# Substitutions in a nanobody designed against a phosphoesterase domain

The starting design is a nanobody set against a calcineurin-like phosphoesterase domain-containing protein. All structures and outcomes here are computed predictions, untested by experiment.

Target sequence: MNSFQHFDINVVGRDFAVGDIHGHFARLLGVLDEIGFDKVIDRLFCTGNLIDRGPQSHLSVEWLDQPWFFSVQGSTEALAIEYVEGQRLDYQKYVANGASWFLELSDEKQLHFAKRFFRMPLALEVDTAEGLIGIVHACCPLPTWDLMSAVAREELPGLLQLRKSCLWSHMRLRSGDTSGIPDLRALIVGHTLVRQPEVLGNVFHIDTGGWQADGSGYFTILELATLYMHERK

Starting nanobody: QVQLVESGGGLVQPGGSLRLSCAASRSLSDTNEVGWYRQAPGKERESVASHYAFDVTHYADSVKGRFTISRDNAKNTVYLQMNSLKPEDTAVYYCTTDDDYGFEDSWGQGTQVTVSS

Here is the predicted structure of the unmutated complex.
């Protein structure tokens, strides 16, 4: 498993980030059209949670196979992997979290999805002209990106602790921690639903709920080089 | 689910100290994050101290230098040492921890701290 992935600067197009998708790929495509996203030269980086809740969760692997789309592993991808690996999940809570689409699949199809999700990195970074951008699903629990990447590459111990925090932690938002990550231009995260983007230090929380069934949320599309956020309220 | 029970609250004079304890019903591992929150009458609940993975801690500006979070895994207990207490520290204090699968956090019922002369 490659827990950490580096992306060189995009010299031909633009790079963007998006928060949790939760199976709303058609809505996301509409937003990408509105901003003029060019699948030939631009890249889109997702903070994870491609599946569950939404009606198009089955398209997740097709998107992961696109040359312009990249994502870290989110909590919902991790749950699917753990389910296939035989972990005892609270079935009622997993269904309530929107996993019926996955639970109704054959064992063979469940394995197909889980194998692909397993290859998703825990964290990724992208070089830009204006500095290095980091992306994780929920939270970087360490004070620097160098320490985080060393643990993710297993050069330092603590991968289980790091994985838990990257996938599930709400602590930065709950605590109001503005310390930031000093060796990044920005860290971009999802997981915790916010009404509008929240920036604490240099940590950008961009899960603005584009996946909400009642339509009350929207997708925030963040351009990596400029940190400009396209918000379609 | 982990059950959490706070203790150690009470009435104390300004400048005094208290040590809050939070007993967990089962072992907390190094992957669990723990925290202390407080809620004063008529105010929203606010974070006081957090203990992240890797022994990283964070404190609210209003308590920094006066409060210390710690944990004793052998006793399944989380502590909040509160020194130099002020009347504005008066609140119900809650401890919290995450669960292993992230579905639901655990919260204690709270313990009252009152700082008054």
């Amino acid at each position: 498993m490659n827990s950490f992935q580096h992306f060189d600067i995009n010299v031909v197009g633009r790079d963007f980030a998006v928060g949790d998708i939760h199976g709303h790929f058609a809505r996301l495509l509409g937003v990408l059209d509105e901003i003029g996203f060019d699948k030939v030269i631009d890249r889109l980086f997702c903070t994870g949670n491609l599946i569950d809740r939404g009606p198009q969760s089955h398209l997740s692997v097709e998107w992961l196979d696109q040359p312009w789309f990249f994502s870290v592993q989110g909590s919902t991808e991790a749950l699917a992997i753990e389910y296939v690996e035989g972990q005892r999940l609270d079935y009622q809570k997993y269904v309530a979290n929107g996993a019926s689409w996955f639970l109704e699949l054959s064992d063979e199809k469940q394995l197909h999805f889980a194998k692909r999700f397993f290859r998703m990195p825990l964290a990724l970074e992208v070089d830009t002209a204006e500095g290095l951008i980091g992306i994780v699903h929920a939270c970087c629990p360490l004070p620097t990106w160098d320490l985080m990447s060393a643990v993710a590459r297993e050069e330092l111990p603590g991968l289980l602790q790091l994985r838990k925090s990257c996938l599930w932690s709400h602590m930065r938002l709950r605590s109001g921690d503005t310390s930031g990550i000093p060796d990044l231009r920005a860290l971009i995260v999802g997981h915790t639903l916010v009404r509008q983007p929240e920036v604490l230090g240099n940590v950008f929380h961009i899960d603005t709920g584009g996946w909400q069934a009642d339509g009350s949320g929207y997708f925030t599309i963040l351009e990596l080089a400029t940190l400009y956020m396209h918000e379609r309220k | 689910q982990v059950q959490l029970v706070e203790s150690g609250g009470g009435l104390v004079q300004p400048g005094g100290s208290l040590r809050l304890s939070c007993a967990a019903s089962r072992s907390l591992s190094d992957t669990n994050e723990v925290g202390w929150y407080r809620q004063a009458p008529g105010k929203e609940r606010e974070s006081v101290a957090s203990h992240y993975a890797f022994d990283v801690t964070h404190y609210a500006d209003s308590v920094k230098g006066r409060f210390t979070i710690s944990r004793d895994n052998a006793k399944n207990t989380v502590y909040l040492q509160m020194n130099s207490l002020k009347p504005e520290d008066t609140a119900v204090y809650y401890c919290t921890t995450d669960d292993d699968y992230g579905f639901e956090d655990s919260w204690g019922q709270g313990t009252q701290v009152t700082v008054s002369s």

Residues are numbered sequentially along each chain, not by an antibody scheme. The nanobody's CDR1 lies along target Leu160 to Met171. CDR2 sets Phe54 among target Pro141, Leu142, Val151 and Leu162, and also reaches Ser175. CDR3 rests Phe103 against target Leu79 and Tyr94, while its acidic side chains pair with target Lys93, Lys164 and Arg174.

## Step 1: Thr31 to Trp, Val34 to Tyr

In CDR1, Thr31 packs against target Leu160 and Gln161 and makes a backbone hydrogen bond to Lys164. Val34 grazes Met171.

According to the prediction, these substitutions make the nanobody worse at holding the target, so the start remains the running best. Trp31 finds no stable contact, and Tyr34 still only grazes target Met171. The indole may be too bulky for the threonine's place.

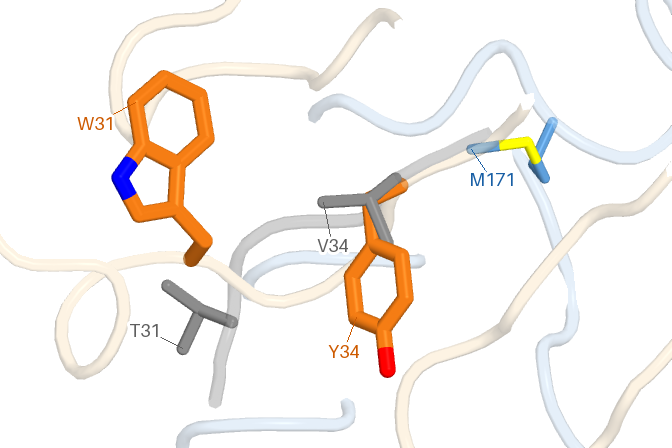
Thr31 to Trp and Val34 to Tyr, with the old binder overlaid on the new pose, old side chains gray, new ones orange and target Met171 blue. Only one of the repeated predictions is pictured each time, with dashes for its possible hydrogen bonds; the discussion ignores those that don't recur across predictions.

## Step 2: His58 to Ser, Asp98 to Leu

His58 in CDR2 lies against target Ser175 and Asp177. Asp98 in CDR3 forms a salt bridge with Lys164.

Given this pair, the model expects diminished binding, and neither is kept. Ser58 hardly reaches target Ser175, and Leu98 only brushes Trp168. Losing either the ring's packing or the charge pair could account for the drop.

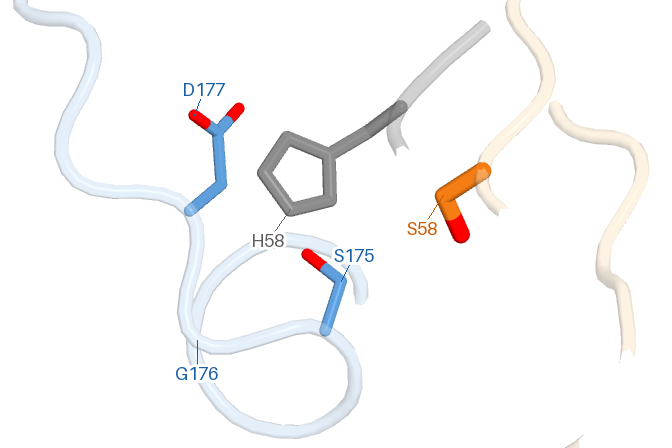
His58 to Ser beside target Ser175, Gly176 and Asp177.

## Step 3: Ala53 to Val, Glu104 to Ser

Ala53 in CDR2 lightly touches target Pro141, Gln161 and Ser165. Glu104 in CDR3 pairs with Lys93.

After these substitutions, predicted affinity is lower, and the start stands. Val53 packs against target Pro141 and Gln161, but Ser104 cannot form the salt bridge, and the nanobody's Thr31 loses its packing. The added contact apparently does not repay these losses.

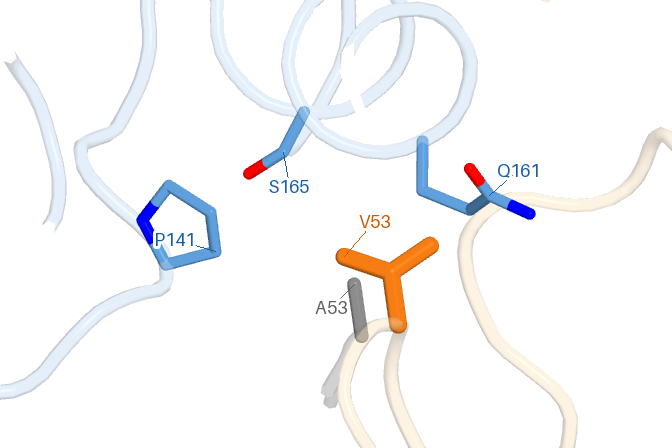
Ala53 to Val beside target Pro141, Gln161 and Ser165.

## Step 4: Asp99 to Ser, Gly102 to Asp

In CDR3, Asp99 makes a backbone hydrogen bond to target Lys164, and Gly102 skims Trp168.

The computed binding outlook is negative, so both are dropped. Ser99 loses the hydrogen bond, Asp102 scarcely meets target Lys93, and the nanobody's Glu104 loses its salt bridge to that lysine. Either substitution may have altered the loop's shape.

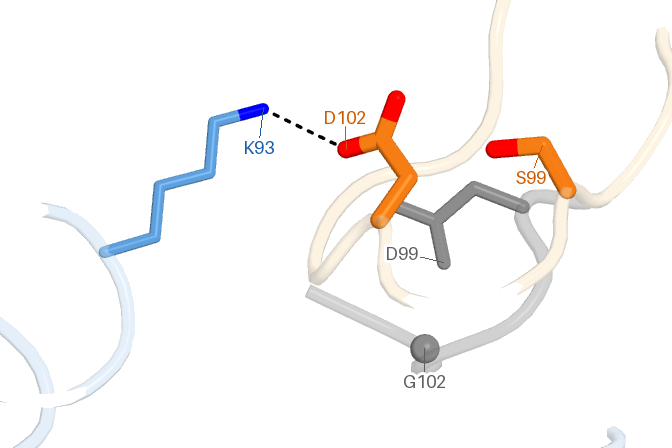
Asp99 to Ser and Gly102 to Asp near target Lys93, with the old binder overlaid on the new pose.

## Step 5: Thr31 to Asp, Glu33 to Leu

Thr31 contacts target Leu160, Gln161 and Lys164. Glu33, also in CDR1, hydrogen bonds to Ser165 and Ser169 and packs against Met171.

The modelled interface is likely far worse than that of the running best, which stays. The nanobody cannot be placed reliably, so new contacts cannot be read. Leucine cannot hydrogen bond to the target serines through its side chain, a plausible cost, though Asp31 may also contribute.

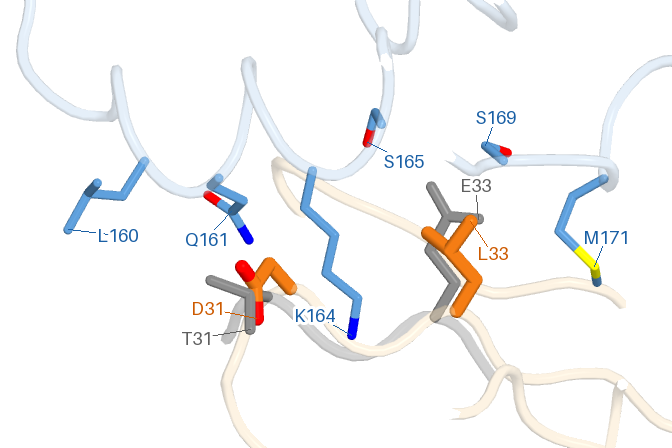
Thr31 to Asp and Glu33 to Leu, with target Gln161, Lys164, Ser165, Ser169 and Met171.

## Step 6: Phe54 to Tyr, His58 to Tyr

In CDR2, Phe54 sits among target Pro141, Leu142, Val151, Gly158, Gln161 and Leu162. His58 rests on Ser175 and Asp177.

The prediction has this variant holding the target far less well, and it is set aside. Tyr54 hydrogen bonds to the backbone of target Gly158 and Leu162 but stops packing against Val151 and Leu162. Tyr58 adds a bond to the Ser175 backbone. Extra hydrogen bonds need not help: burying a hydroxyl in a largely nonpolar pocket may cost more than it returns, although Tyr58 could share the blame.

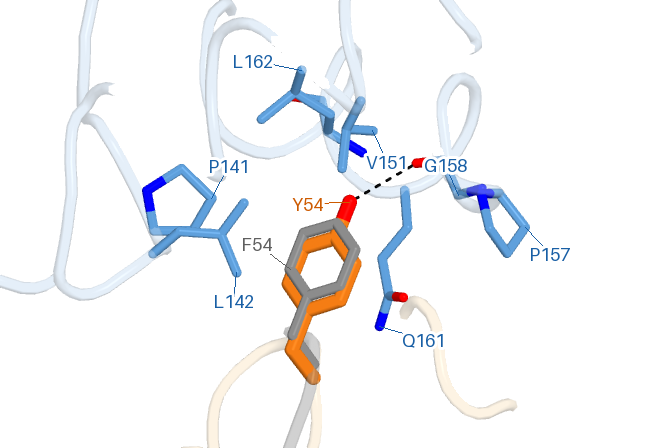
Phe54 to Tyr among target Pro141, Leu142, Val151, Gly158 and Leu162.

## Step 7: Tyr101 to Arg, Phe103 to Trp

In CDR3, Tyr101 packs against target Glu82 and Leu89, and Phe103 against Leu79, Lys93, Tyr94 and Asn97.

With these substitutions the model expects improved binding, and this becomes the running best. Arg101 forms a salt bridge with target Glu82, hydrogen bonds to the Arg88 backbone and makes a backbone bond to Trp168. Trp103 keeps the phenylalanine's partners and also reaches Trp168. Charge complementarity and a broader ring may both help.

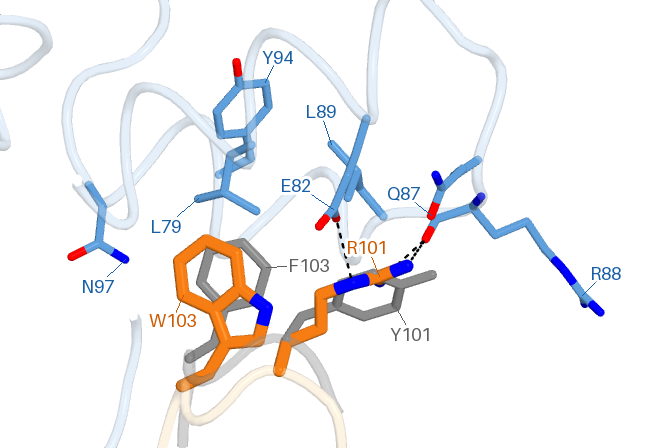
Tyr101 to Arg and Phe103 to Trp, with target Leu79, Glu82, Arg88, Leu89 and Tyr94.

## Step 8: Val34 to Lys, Asp105 to Glu

Val34 in CDR1 grazes target Met171, and Asp105 in CDR3 pairs with Arg174.

Predicted affinity afterwards is about the same, so the step 7 design stays. Lys34 remains peripheral, and Glu105 preserves the salt bridge, suggesting that target Arg174 accepts either length of acid.

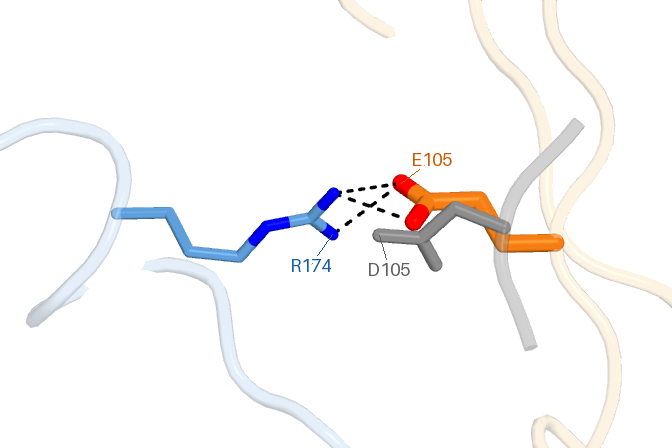
Asp105 to Glu beside target Arg174.

## Step 9: Thr31 to Gln, Asp100 to Ser

Thr31 in CDR1 touches target Leu160, Gln161 and Lys164. Asp100 in CDR3 has only slight contact with Lys164.

The predicted outlook for binding is unfavorable, and neither is kept. Gln31 retains the backbone bond but leaves target Leu160, Ser100 stays marginal, and the nanobody's Trp103 loses contact with target Trp168. As with tryptophan and aspartate, the replacement at 31 may fit less well than compact threonine.

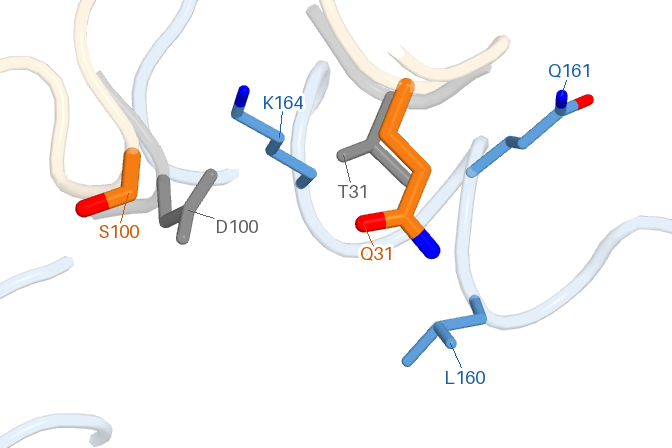
Thr31 to Gln and Asp100 to Ser, with target Leu160, Gln161 and Lys164.

## Step 10: Tyr52 to Gly, Asp105 to Glu

Tyr52 in CDR2 now packs against target Met171 and Asp177 and hydrogen bonds to Ser175 and Asp177. Asp105 in CDR3 pairs with Arg174.

The computed interface is likely better than that of the running best, and both substitutions carry forward. Glu105 keeps its salt bridge, while Gly52 hardly touches target Met171. The contacts do not explain the gain. Glu105 appeared in a neutral pair in step 8, which hints at the glycine without isolating it.

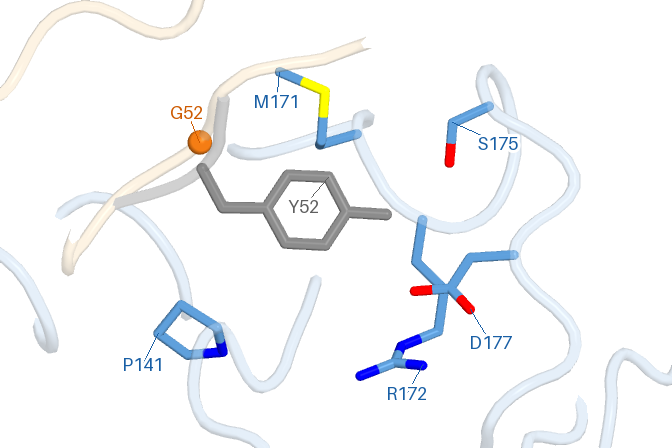
Tyr52 to Gly near target Met171, Ser175 and Asp177.

## Step 11: Gly102 to Arg, Glu104 to Ile

In CDR3, Gly102 skims target Lys164 and Trp168. Glu104 packs against Lys93 and forms a salt bridge with it.

By the prediction, the pair leaves the nanobody much worse at holding the target, and the step 10 design stays. Arg102 pairs with target Glu82 and packs against Trp168, but Ile104 gives up the Lys93 bridge. Nanobody Asp99, Asp100 and Arg101 all lose hydrogen bonds. As in step 4, a side chain at 102 may distort the loop.

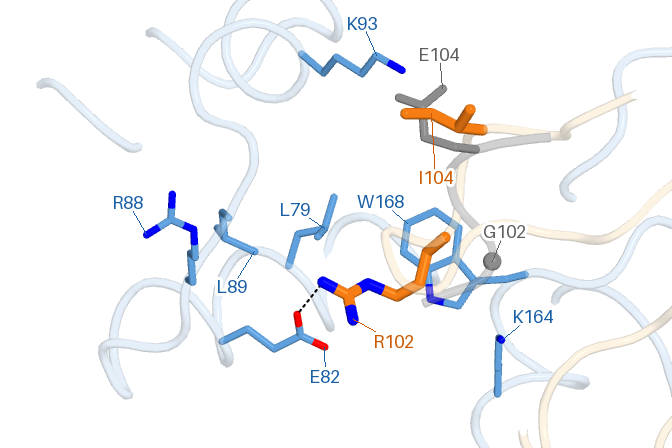
Gly102 to Arg and Glu104 to Ile, with target Glu82, Lys93, Lys164 and Trp168.

## Step 12: Glu33 to Arg, Arg101 to Ser

Glu33 in CDR1 hydrogen bonds to target Ser169 and packs against Met171. Arg101 in CDR3 pairs with Glu82, bonds to the Arg88 backbone and lies against Leu79 and Trp168.

Here the model expects greatly diminished binding, and the running best is unchanged. No dependable binding position emerges. Serine is too short to replace the arginine's contacts, and a positive charge at 33 may be unwelcome near target Lys164 and Arg174.

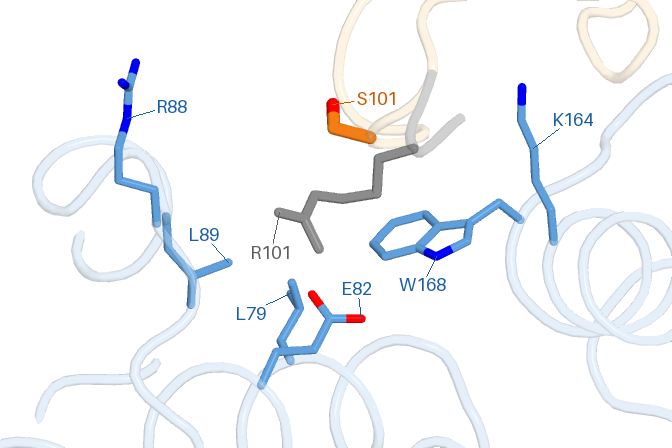
Arg101 to Ser, overlaid on the earlier design's pose, with target Leu79, Glu82, Arg88 and Trp168.

## Step 13: Glu33 to Leu, Arg101 to Gly

The same positions change again: Glu33, at target Ser169 and Met171, and Arg101, at Leu79, Glu82, Arg88 and Trp168.

Modelled affinity is far lower, and both are discarded. Placement is again uncertain, as in every variant lacking Glu33. That suggests the glutamate anchors the nanobody, though removing Arg101 could also be costly.

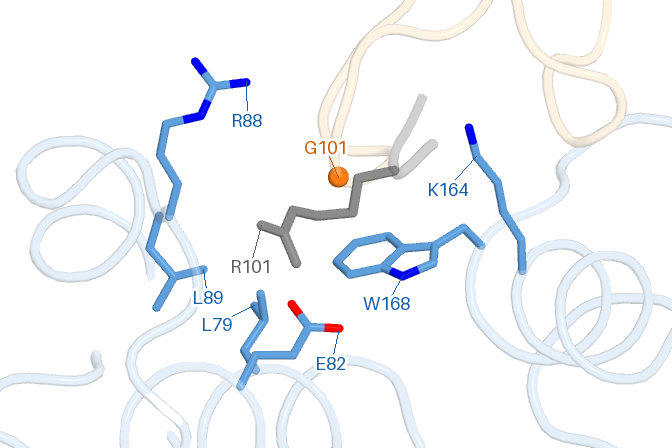
Arg101 to Gly, with target Leu79, Glu82, Arg88 and Trp168.

## Step 14: Asn32 to Leu, Asp99 to Met

Asn32 in CDR1 brushes target Lys164, and Asp99 in CDR3 makes a backbone hydrogen bond to it.

The binding forecast is negative, leaving the step 10 design in place. Leu32 packs against target Lys164 and Trp168, while Met99 has no lasting contact. Nanobody Thr31 and Asp100 lose their bonds to Lys164, and Asp98 switches to target Arg174. Nonpolar groups seem to disrupt the polar network around this lysine.

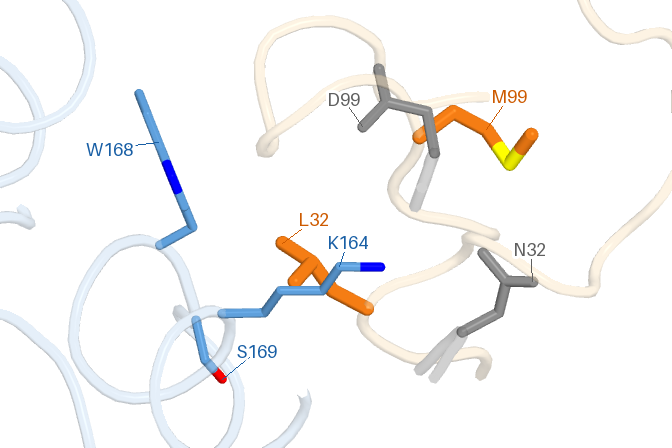
Asn32 to Leu and Asp99 to Met, with target Lys164, Trp168 and Ser169.

## Step 15: Val56 to Ala, Glu104 to Asp

Val56 in CDR2 lightly touches target Pro141. Glu104 in CDR3 packs against and pairs with Lys93.

The predicted interface likely surpasses that of the running best, and both are kept. Ala56 remains marginal, near target Pro141 and Met171. Unlike serine or isoleucine, Asp104 preserves the salt bridge, and the nanobody's Arg101 regains its backbone bond to target Trp168. The shorter acid may seat CDR3 better, though Ala56 could contribute.

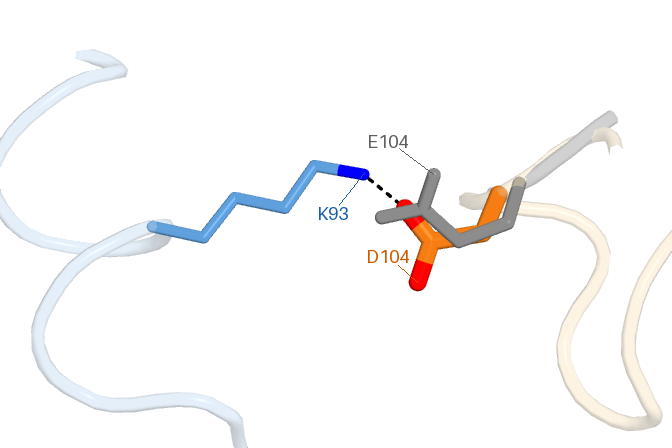
Glu104 to Asp beside target Lys93.

## Step 16: Ser50 to Gly, Asp99 to Gly

Ser50 in CDR2 packs against target Met171, and Asp99 in CDR3 makes its backbone bond to Lys164.

The prediction gives this variant a weaker hold on the target, so the step 15 design stays. Gly50 scarcely touches target Met171, and nanobody His58 leaves Ser175. Gly99 keeps its bond, but neighboring Asp100 loses its own. With serine and methionine also faring worse, aspartate at 99 may help organize the loop.

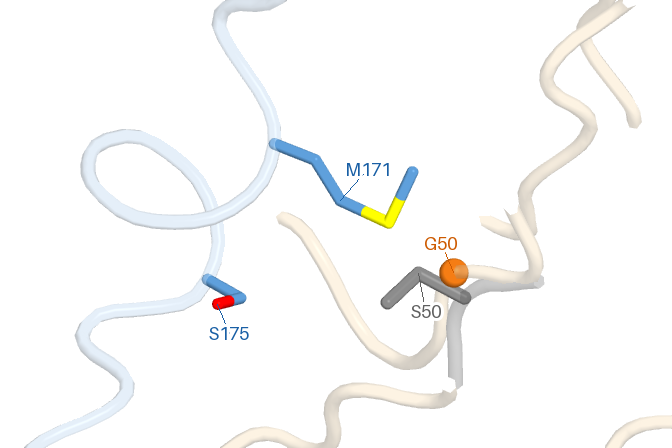
Ser50 to Gly near target Met171 and Ser175.

## The final design

The step 15 design is the overall best, with a confidently modelled interface and far better predicted binding than the start. It carries Tyr52 to Gly, Val56 to Ala, Tyr101 to Arg, Phe103 to Trp, Glu104 to Asp and Asp105 to Glu.

Final nanobody: QVQLVESGGGLVQPGGSLRLSCAASRSLSDTNEVGWYRQAPGKERESVASHGAFDATHYADSVKGRFTISRDNAKNTVYLQMNSLKPEDTAVYYCTTDDDRGWDESWGQGTQVTVSS

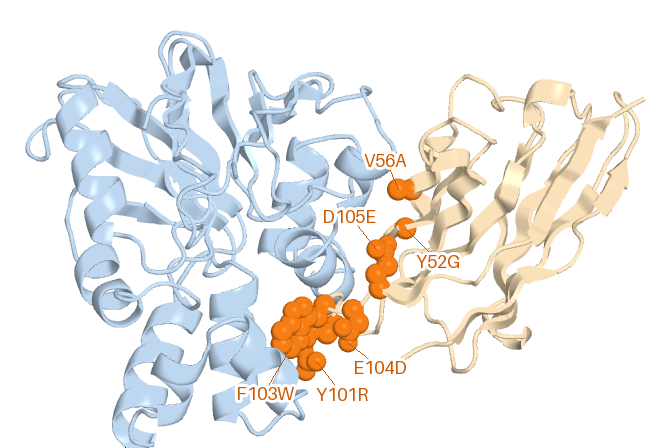
The final complex, with the target pale blue, the nanobody pale orange and side chains that differ from the start as orange spheres.

## What this target wants

Substitutions came in pairs, so preferences at single positions are inferences. In CDR3, the predictions favor matched charges: acids at 98, 104 and 105 for target Lys164, Lys93 and Arg174, and arginine at 101 for target Glu82. They favor tryptophan at 103 against target Leu79, Tyr94 and Trp168, with Asp99, Asp100 and Gly102 left in place.

In CDR1, they favor compact Thr31 beside target Gln161 and Lys164, and Glu33 at target Ser169. In CDR2, they favor nonpolar Phe54 in the pocket by target Leu142 and Leu162, Ser50 against Met171 and His58 against Ser175. Positions 52 and 56 can be small.

The predictions argue against replacing Glu33, removing the acid at 104, adding a side chain at 102, burying a hydroxyl at 54, and putting nonpolar groups into the polar network around target Lys164.